Designing a minibinder against a Planctomycetota nucleotidyl transferase domain

A phenylalanine on a helix, with a tryptophan farther along the same face, marks the site on this target, a polymerase nucleotidyl transferase domain-containing protein from unclassified Planctomycetota. Every structure and effect on binding described here is predicted by computation, and none is measured.

Target sequence: MPVRSTGSADMQMSAEEHDALSRVAQALRDRFGAKEVILYGSAARGQLDEESDIDLLVVLPRMDWEIQKQIIGVCFEAQLVCGRVFSATCFTTQEMASSPLRSSPLVLAARREGQDL

Starting binder: MKRFKKGESQVVRFSYGGKILRLIVKLNEDDEVEIINEDPNDPSVPEEVKEEIKEIAEEHILS

Co-folded model of the target and the binder:
Amino acid sequence: MPVRSTGSADMQMSAEEHDALSRVAQALRDRFGAKEVILYGSAARGQLDEESDIDLLVVLPRMDWEIQKQIIGVCFEAQLVCGRVFSATCFTTQEMASSPLRSSPLVLAARREGQDL
Amino acid sequence: MKRFKKGESQVVRFSYGGKILRLIVKLNEDDEVEIINEDPNDPSVPEEVKEEIKEIAEEHILS
Repeated sequence: MPVRSTGSADMQMSAEEHDALSRVAQALRDRFGAKEVILYGSAARGQLDEESDIDLLVVLPRMDWEIQKQIIGVCFEAQLVCGRVFSATCFTTQEMASSPLRSSPLVLAARREGQDL
Repeated sequence: MKRFKKGESQVVRFSYGGKILRLIVKLNEDDEVEIINEDPNDPSVPEEVKEEIKEIAEEHILS
């Protein structure tokens, strides 16, 4: 029986998915210094279905390919645990302060509908 | 735990070069990890990036 909350605060993720999301968010903050970890997309709107991904926008002070690879690994482990795809799109604090990327459709959607974890 | 099984495929999505790329990670019948483009009409993911994603997947799937 899938675990569903009928309360207004829940995003209709299973308990297992909530736990995996919490662990990913904690890892992003603790290991990579993330300043924002924003859940957006259908999960944030409470419209998650079986085919929907867990979409995260991550803002952190530094990014390079080695950091990106580690973040891919963190998301993939969560996916292996709960069976749902986790995707993290990362921006640096400098990019959010001064880059045209801060106005991209993805960032605007995450700012409009997202929930900072 | 829900671990990867033989014949199973899952999507990995990540940003690279300012774009969101998608790869399919598959564990084949010989317990080998294969990396496949999710959408054959998208620009190709560089082979060295695919190899690095394969190594990440191997570390998490094959213990």

The binder has 63 residues, so higher numbers belong to the target, as do D53 and D55. Its first helix lies against the target from W65 to L80, its first strand runs past Q79 and S87, and its N-terminal loop reaches E77 and L80. Each mutant is made from the incumbent, the best design so far, and compared with it.

I53→W enlarges a binder helix residue that rests on target I72. The modelled interface holds about level, and the incumbent stays. The tryptophan reaches both I72 and F76, so there seems to be room for bulk but little reward for it.

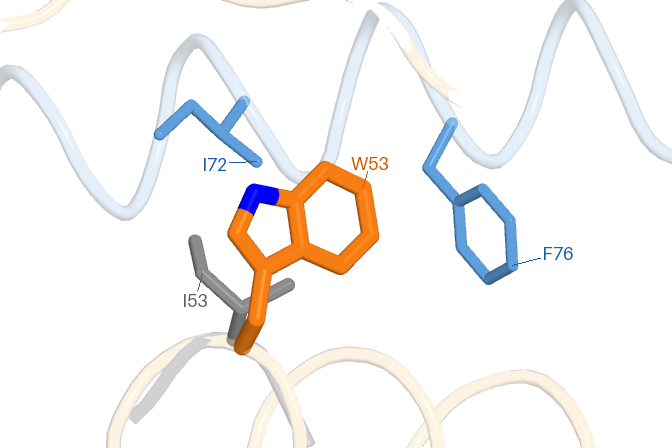
I53→W, with the old side chain in gray, the new one in orange, and target I72 and F76 in blue. In every panel, a dashed line is a polar contact in that particular model; some don't hold up in repeat predictions, and the text doesn't count them.

V11→Q alters a strand residue with a backbone hydrogen bond to target Q79. The modelled interface is essentially unchanged, and valine stays. Glutamine only grazes Q79 and V85, which suggests that the hydrogen bond is dispensable.

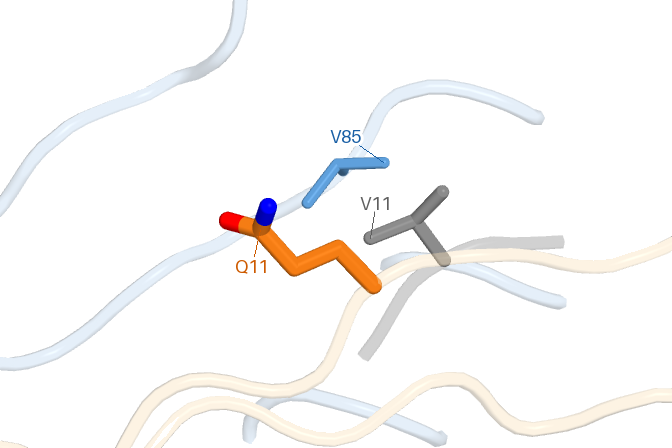
V11→Q beside target V85.

V11→A trims the same residue, while R13→Y replaces an arginine that lies against S87 and forms salt bridges with target D53 and D55. The modelled interface is about as good, and neither is kept. Alanine makes no steady contact, and tyrosine merely brushes the target. New packing elsewhere, including binder F14 on W65 and V25 on F76, may offset the lost salt bridges.

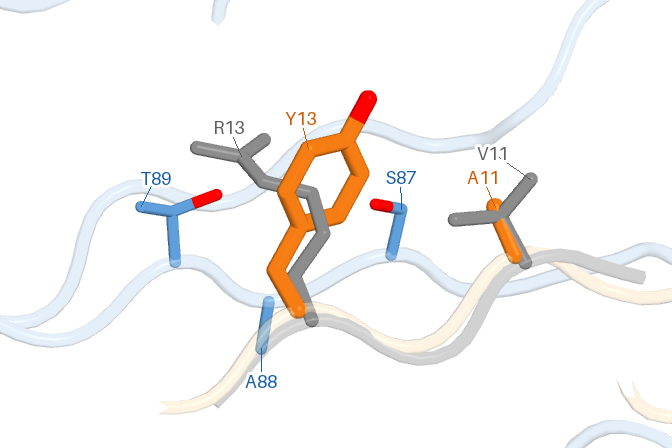
R13→Y and V11→A near target S87, A88 and T89, with the old binder laid onto the new pose.

F4→M changes a loop residue that touches target F76 and L80. The modelled interface improves, and this mutant becomes the incumbent. Methionine touches only L80. A flexible chain may fit more easily than a ring, though the contacts alone do not explain the gain.

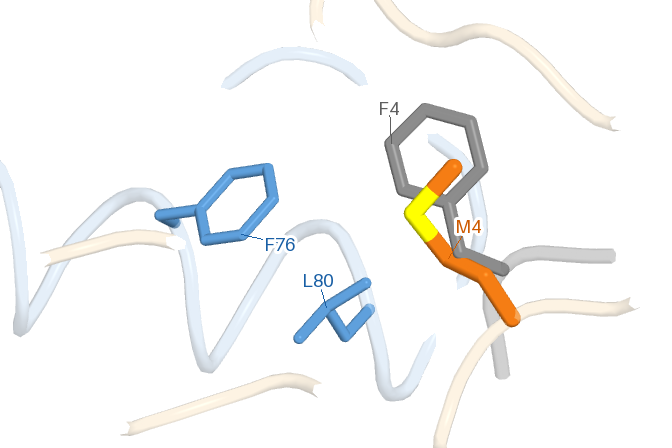
F4→M beside target F76 and L80.

I53→V shortens the helix residue resting on target I72. This makes little difference to the modelled interface and is not carried forward. Valine loses steady contact, but binder I56 now reaches I72, perhaps covering for it.

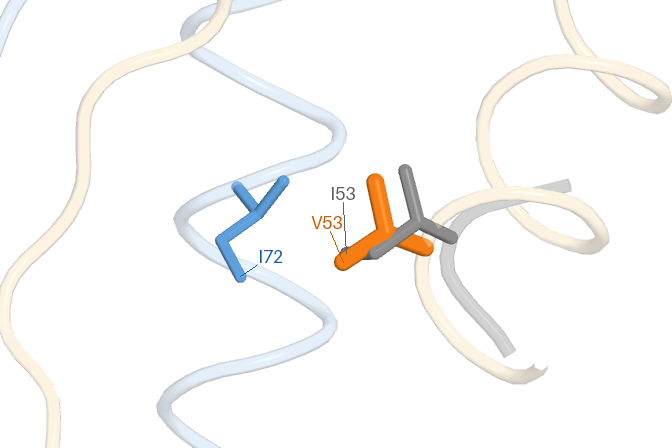
I53→V beside target I72.

I56→Y puts a ring where the binder helix meets target K69. The modelled interface deteriorates sharply, and the mutant is dropped. The pose shifts, with tyrosine against F76 and E77, while binder E52 loses its hold on W65 and R3 its salt bridge with E77. The ring probably does not fit the space that isoleucine occupies.

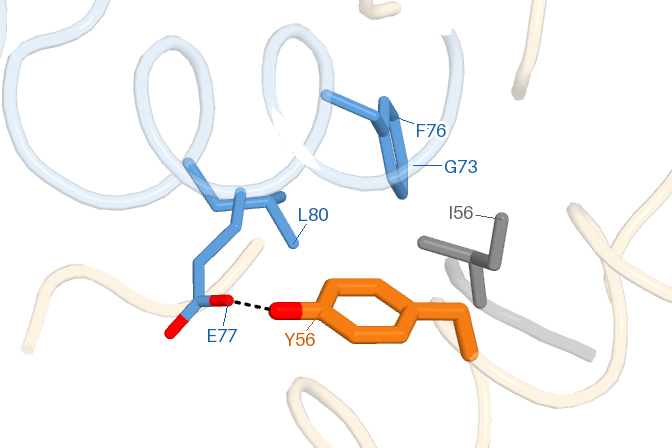
I56→Y near target G73, F76, E77 and L80, with the old binder laid onto the new pose.

R22→Y, on the binder's second strand, replaces an arginine in marginal contact with target D53. The modelled interface deteriorates, so arginine stays. Tyrosine finds no steady partner. A positive charge near the target's aspartates may help even without close contact.

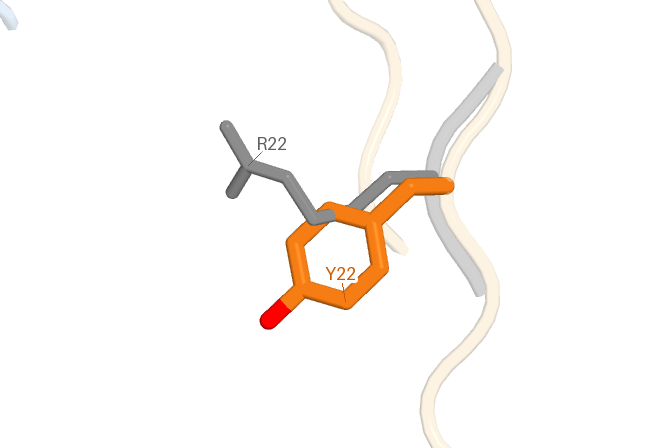
R22→Y, with the old binder laid onto the new pose.

Q10→N and E52→R come together. Binder Q10 hydrogen-bonds to Q79, while E52 hydrogen-bonds to W65, pairs with K69 and sits near the like charge of E66. The modelled interface neither improves nor deteriorates appreciably, and the incumbent stands. Asparagine only skims the target, and arginine retains just packing on K69. New contacts, such as binder P46 on W65, may compensate.

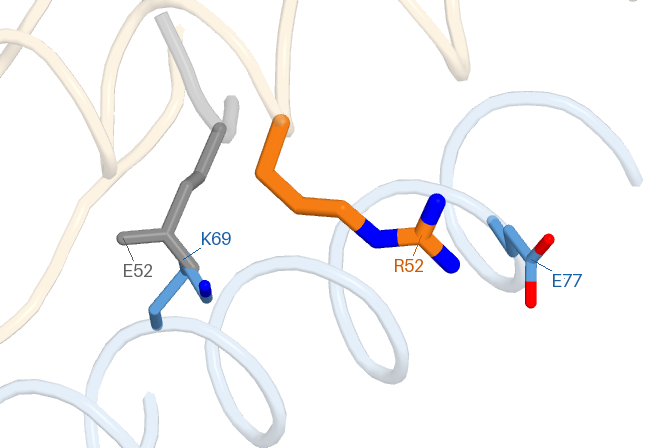
E52→R with target K69 and E77, the old binder laid onto the new pose.

Q10→P and V11→T change the strand residues bonded to Q79, and E52→W changes the partner of W65 and K69. The modelled interface deteriorates severely, and all are discarded. No reliable pose emerges, so contacts cannot be read. Proline can disrupt a strand, but its effect is not isolated here.

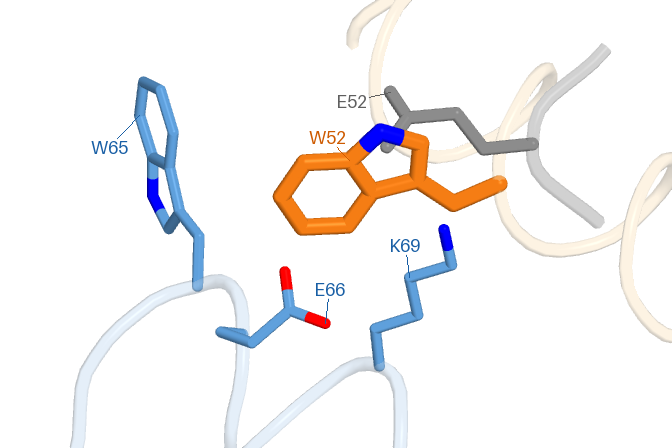
E52→W near target W65, E66 and K69.

R3→H replaces a loop arginine that pairs with target E77 and leans on L80. The modelled interface stays much the same, and arginine is retained. Histidine has no lasting contact, while binder R22 gains a salt bridge with target D53, possibly balancing the loss.

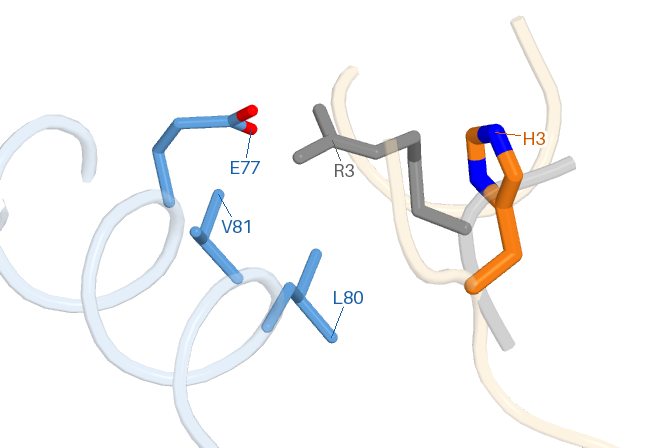
R3→H near target E77, L80 and V81.

M4→G, V11→S and I56→Y alter residues that touch target L80, Q79 and K69, respectively. A large deterioration of the modelled interface follows, and the incumbent remains. The binder cannot be placed with confidence. Since I56→Y is very damaging alone, it is a likely contributor.

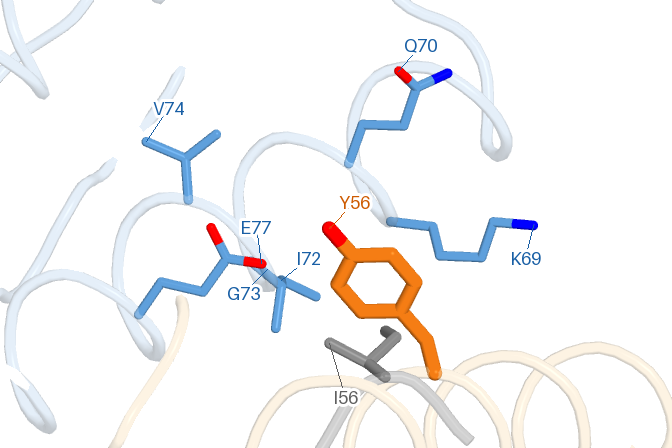
I56→Y among target K69, I72, G73 and E77.

S15→H, R22→E and I61→V act on a backbone hydrogen bond to Q68, a light touch on target D53, and packing against F76 and L80, respectively. The modelled interface deteriorates, and none is kept. Histidine meets T89, while glutamate and valine make no steady contact. Losing the positive charge at binder position 22 may again matter, but the other substitutions could share the blame.

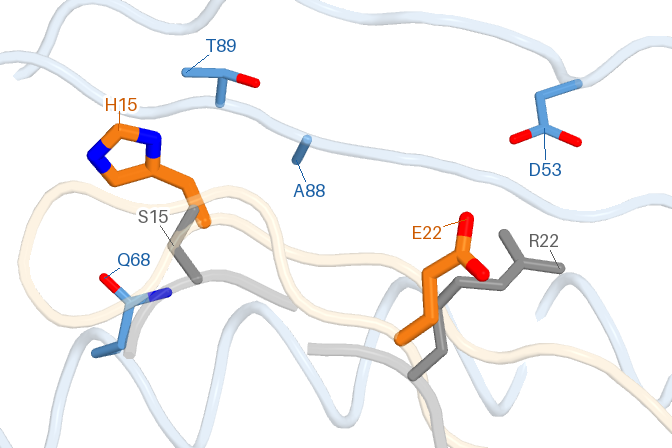
S15→H and R22→E with target D53, Q68, A88 and T89.

F14→V, V49→Y and H60→Q are combined. Binder F14 rests on I72, V49 on W65, and H60 on G73 and F76 with a hydrogen bond to E77. The modelled interface deteriorates greatly, and the mutant is set aside. Tyrosine still meets W65, and glutamine hydrogen-bonds to the target backbone and touches F76 and L80, but valine loses I72. Binder R3, M4 and V11 also lose contacts. Removing the F14 ring is a plausible cause, though untested alone.

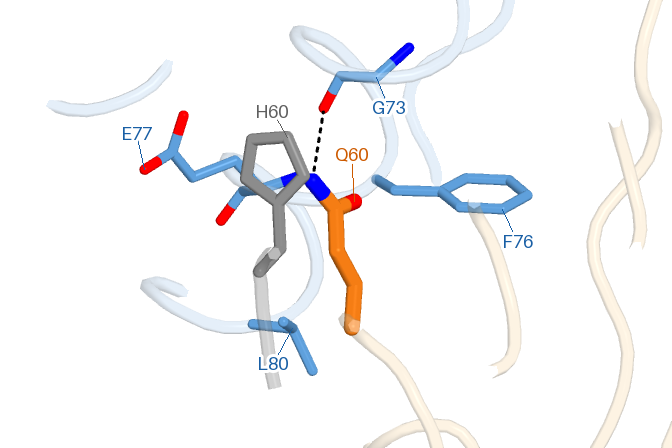
H60→Q beside target G73, F76, E77 and L80.

Q10→R and H60→I replace side chains that hydrogen-bond to target Q79 and E77, respectively. The modelled interface improves, and both join M4 in the incumbent. Arginine lies along F76 and Q79, isoleucine covers G73, F76 and E77, and binder V25 reaches F76. Packing around that ring seems to outweigh the lost hydrogen bonds, though neither substitution can be credited separately.

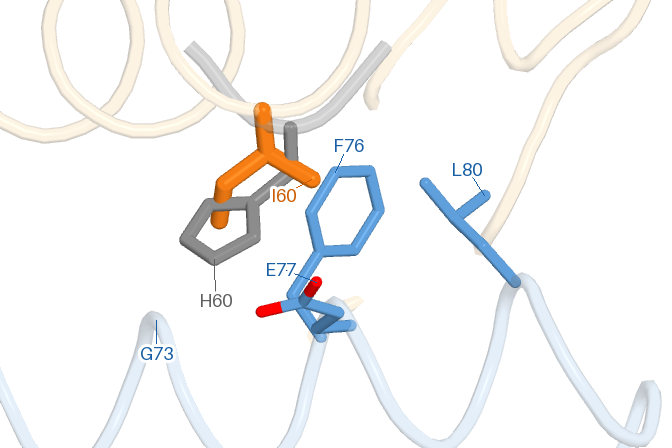
H60→I beside target G73, F76, E77 and L80.

R3→E, M4→E and V11→L change the binder's partners for E77, L80 and Q79, respectively. The modelled interface deteriorates steeply, leaving the incumbent in place. Leucine preserves the backbone bond to Q79, but neither glutamate holds on to the target. An acidic loop is probably repelled by E77 and poorly matched to nonpolar L80.

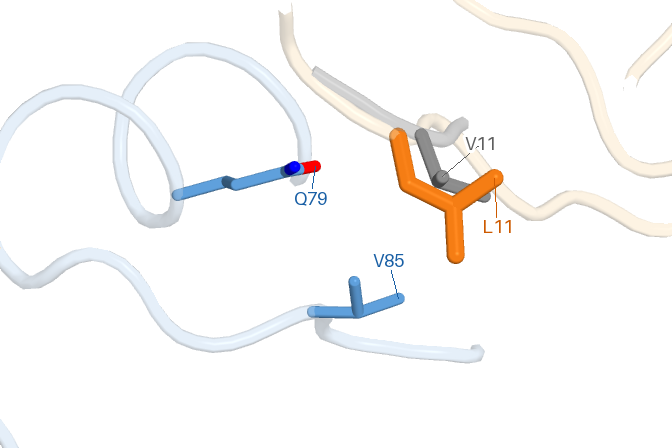
V11→L beside target Q79 and V85.

R13→K, E52→D and A57→V are made together. Binder R13 engages target D53, D55 and S87, E52 holds W65 and K69 close to E66, and A57 scarcely reaches F76. The modelled interface improves, and all three are carried forward. Lysine keeps the salt bridges and adds packing on V85. Aspartate keeps W65 and K69 without the close approach to E66, and valine settles against F76. Less repulsion and fuller packing may both contribute, but their shares are unknown.

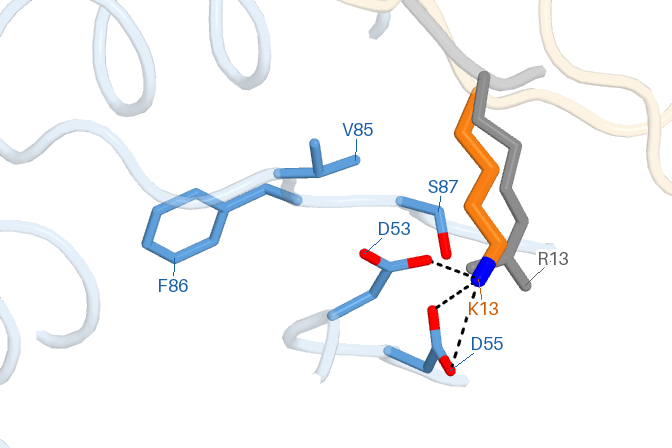
R13→K with target D53, D55, V85 and S87.

The best design overall carries F4→M, Q10→R, R13→K, E52→D, A57→V and H60→I. Its modelled interface is greatly improved over the start and is predicted with confidence.

Final binder: MKRMKKGESRVVKFSYGGKILRLIVKLNEDDEVEIINEDPNDPSVPEEVKEDIKEIVEEIILS

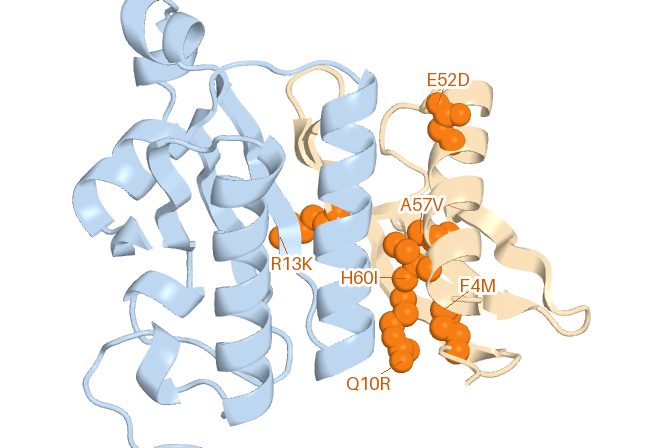
The final complex, with the target in pale blue, the binder in pale orange, and side chains that differ from the start as orange spheres.

The predictions favor a binder that surrounds target F76 with aliphatic side chains, here V12, V25, V57, I60 and I61, along with the long chain of R10. Methionine at binder position 4 suits L80, and the best design retains F14 against I72 and I56 against K69. At the edges, the predictions favor positive residues at binder positions 13 and 22 near the target's aspartates, and a short acid at 52 beside W65 and K69. Several of these preferences rest on combined substitutions, and positions 3, 11, 13, 52 and 53 each tolerate some loss of contact.

The clearest things to avoid are tyrosine at binder positions 56 and 22. Mutants with an acidic N-terminal loop, proline at 10 or a small residue at 14 are also predicted to fare much worse, though each carries other substitutions that may share the responsibility.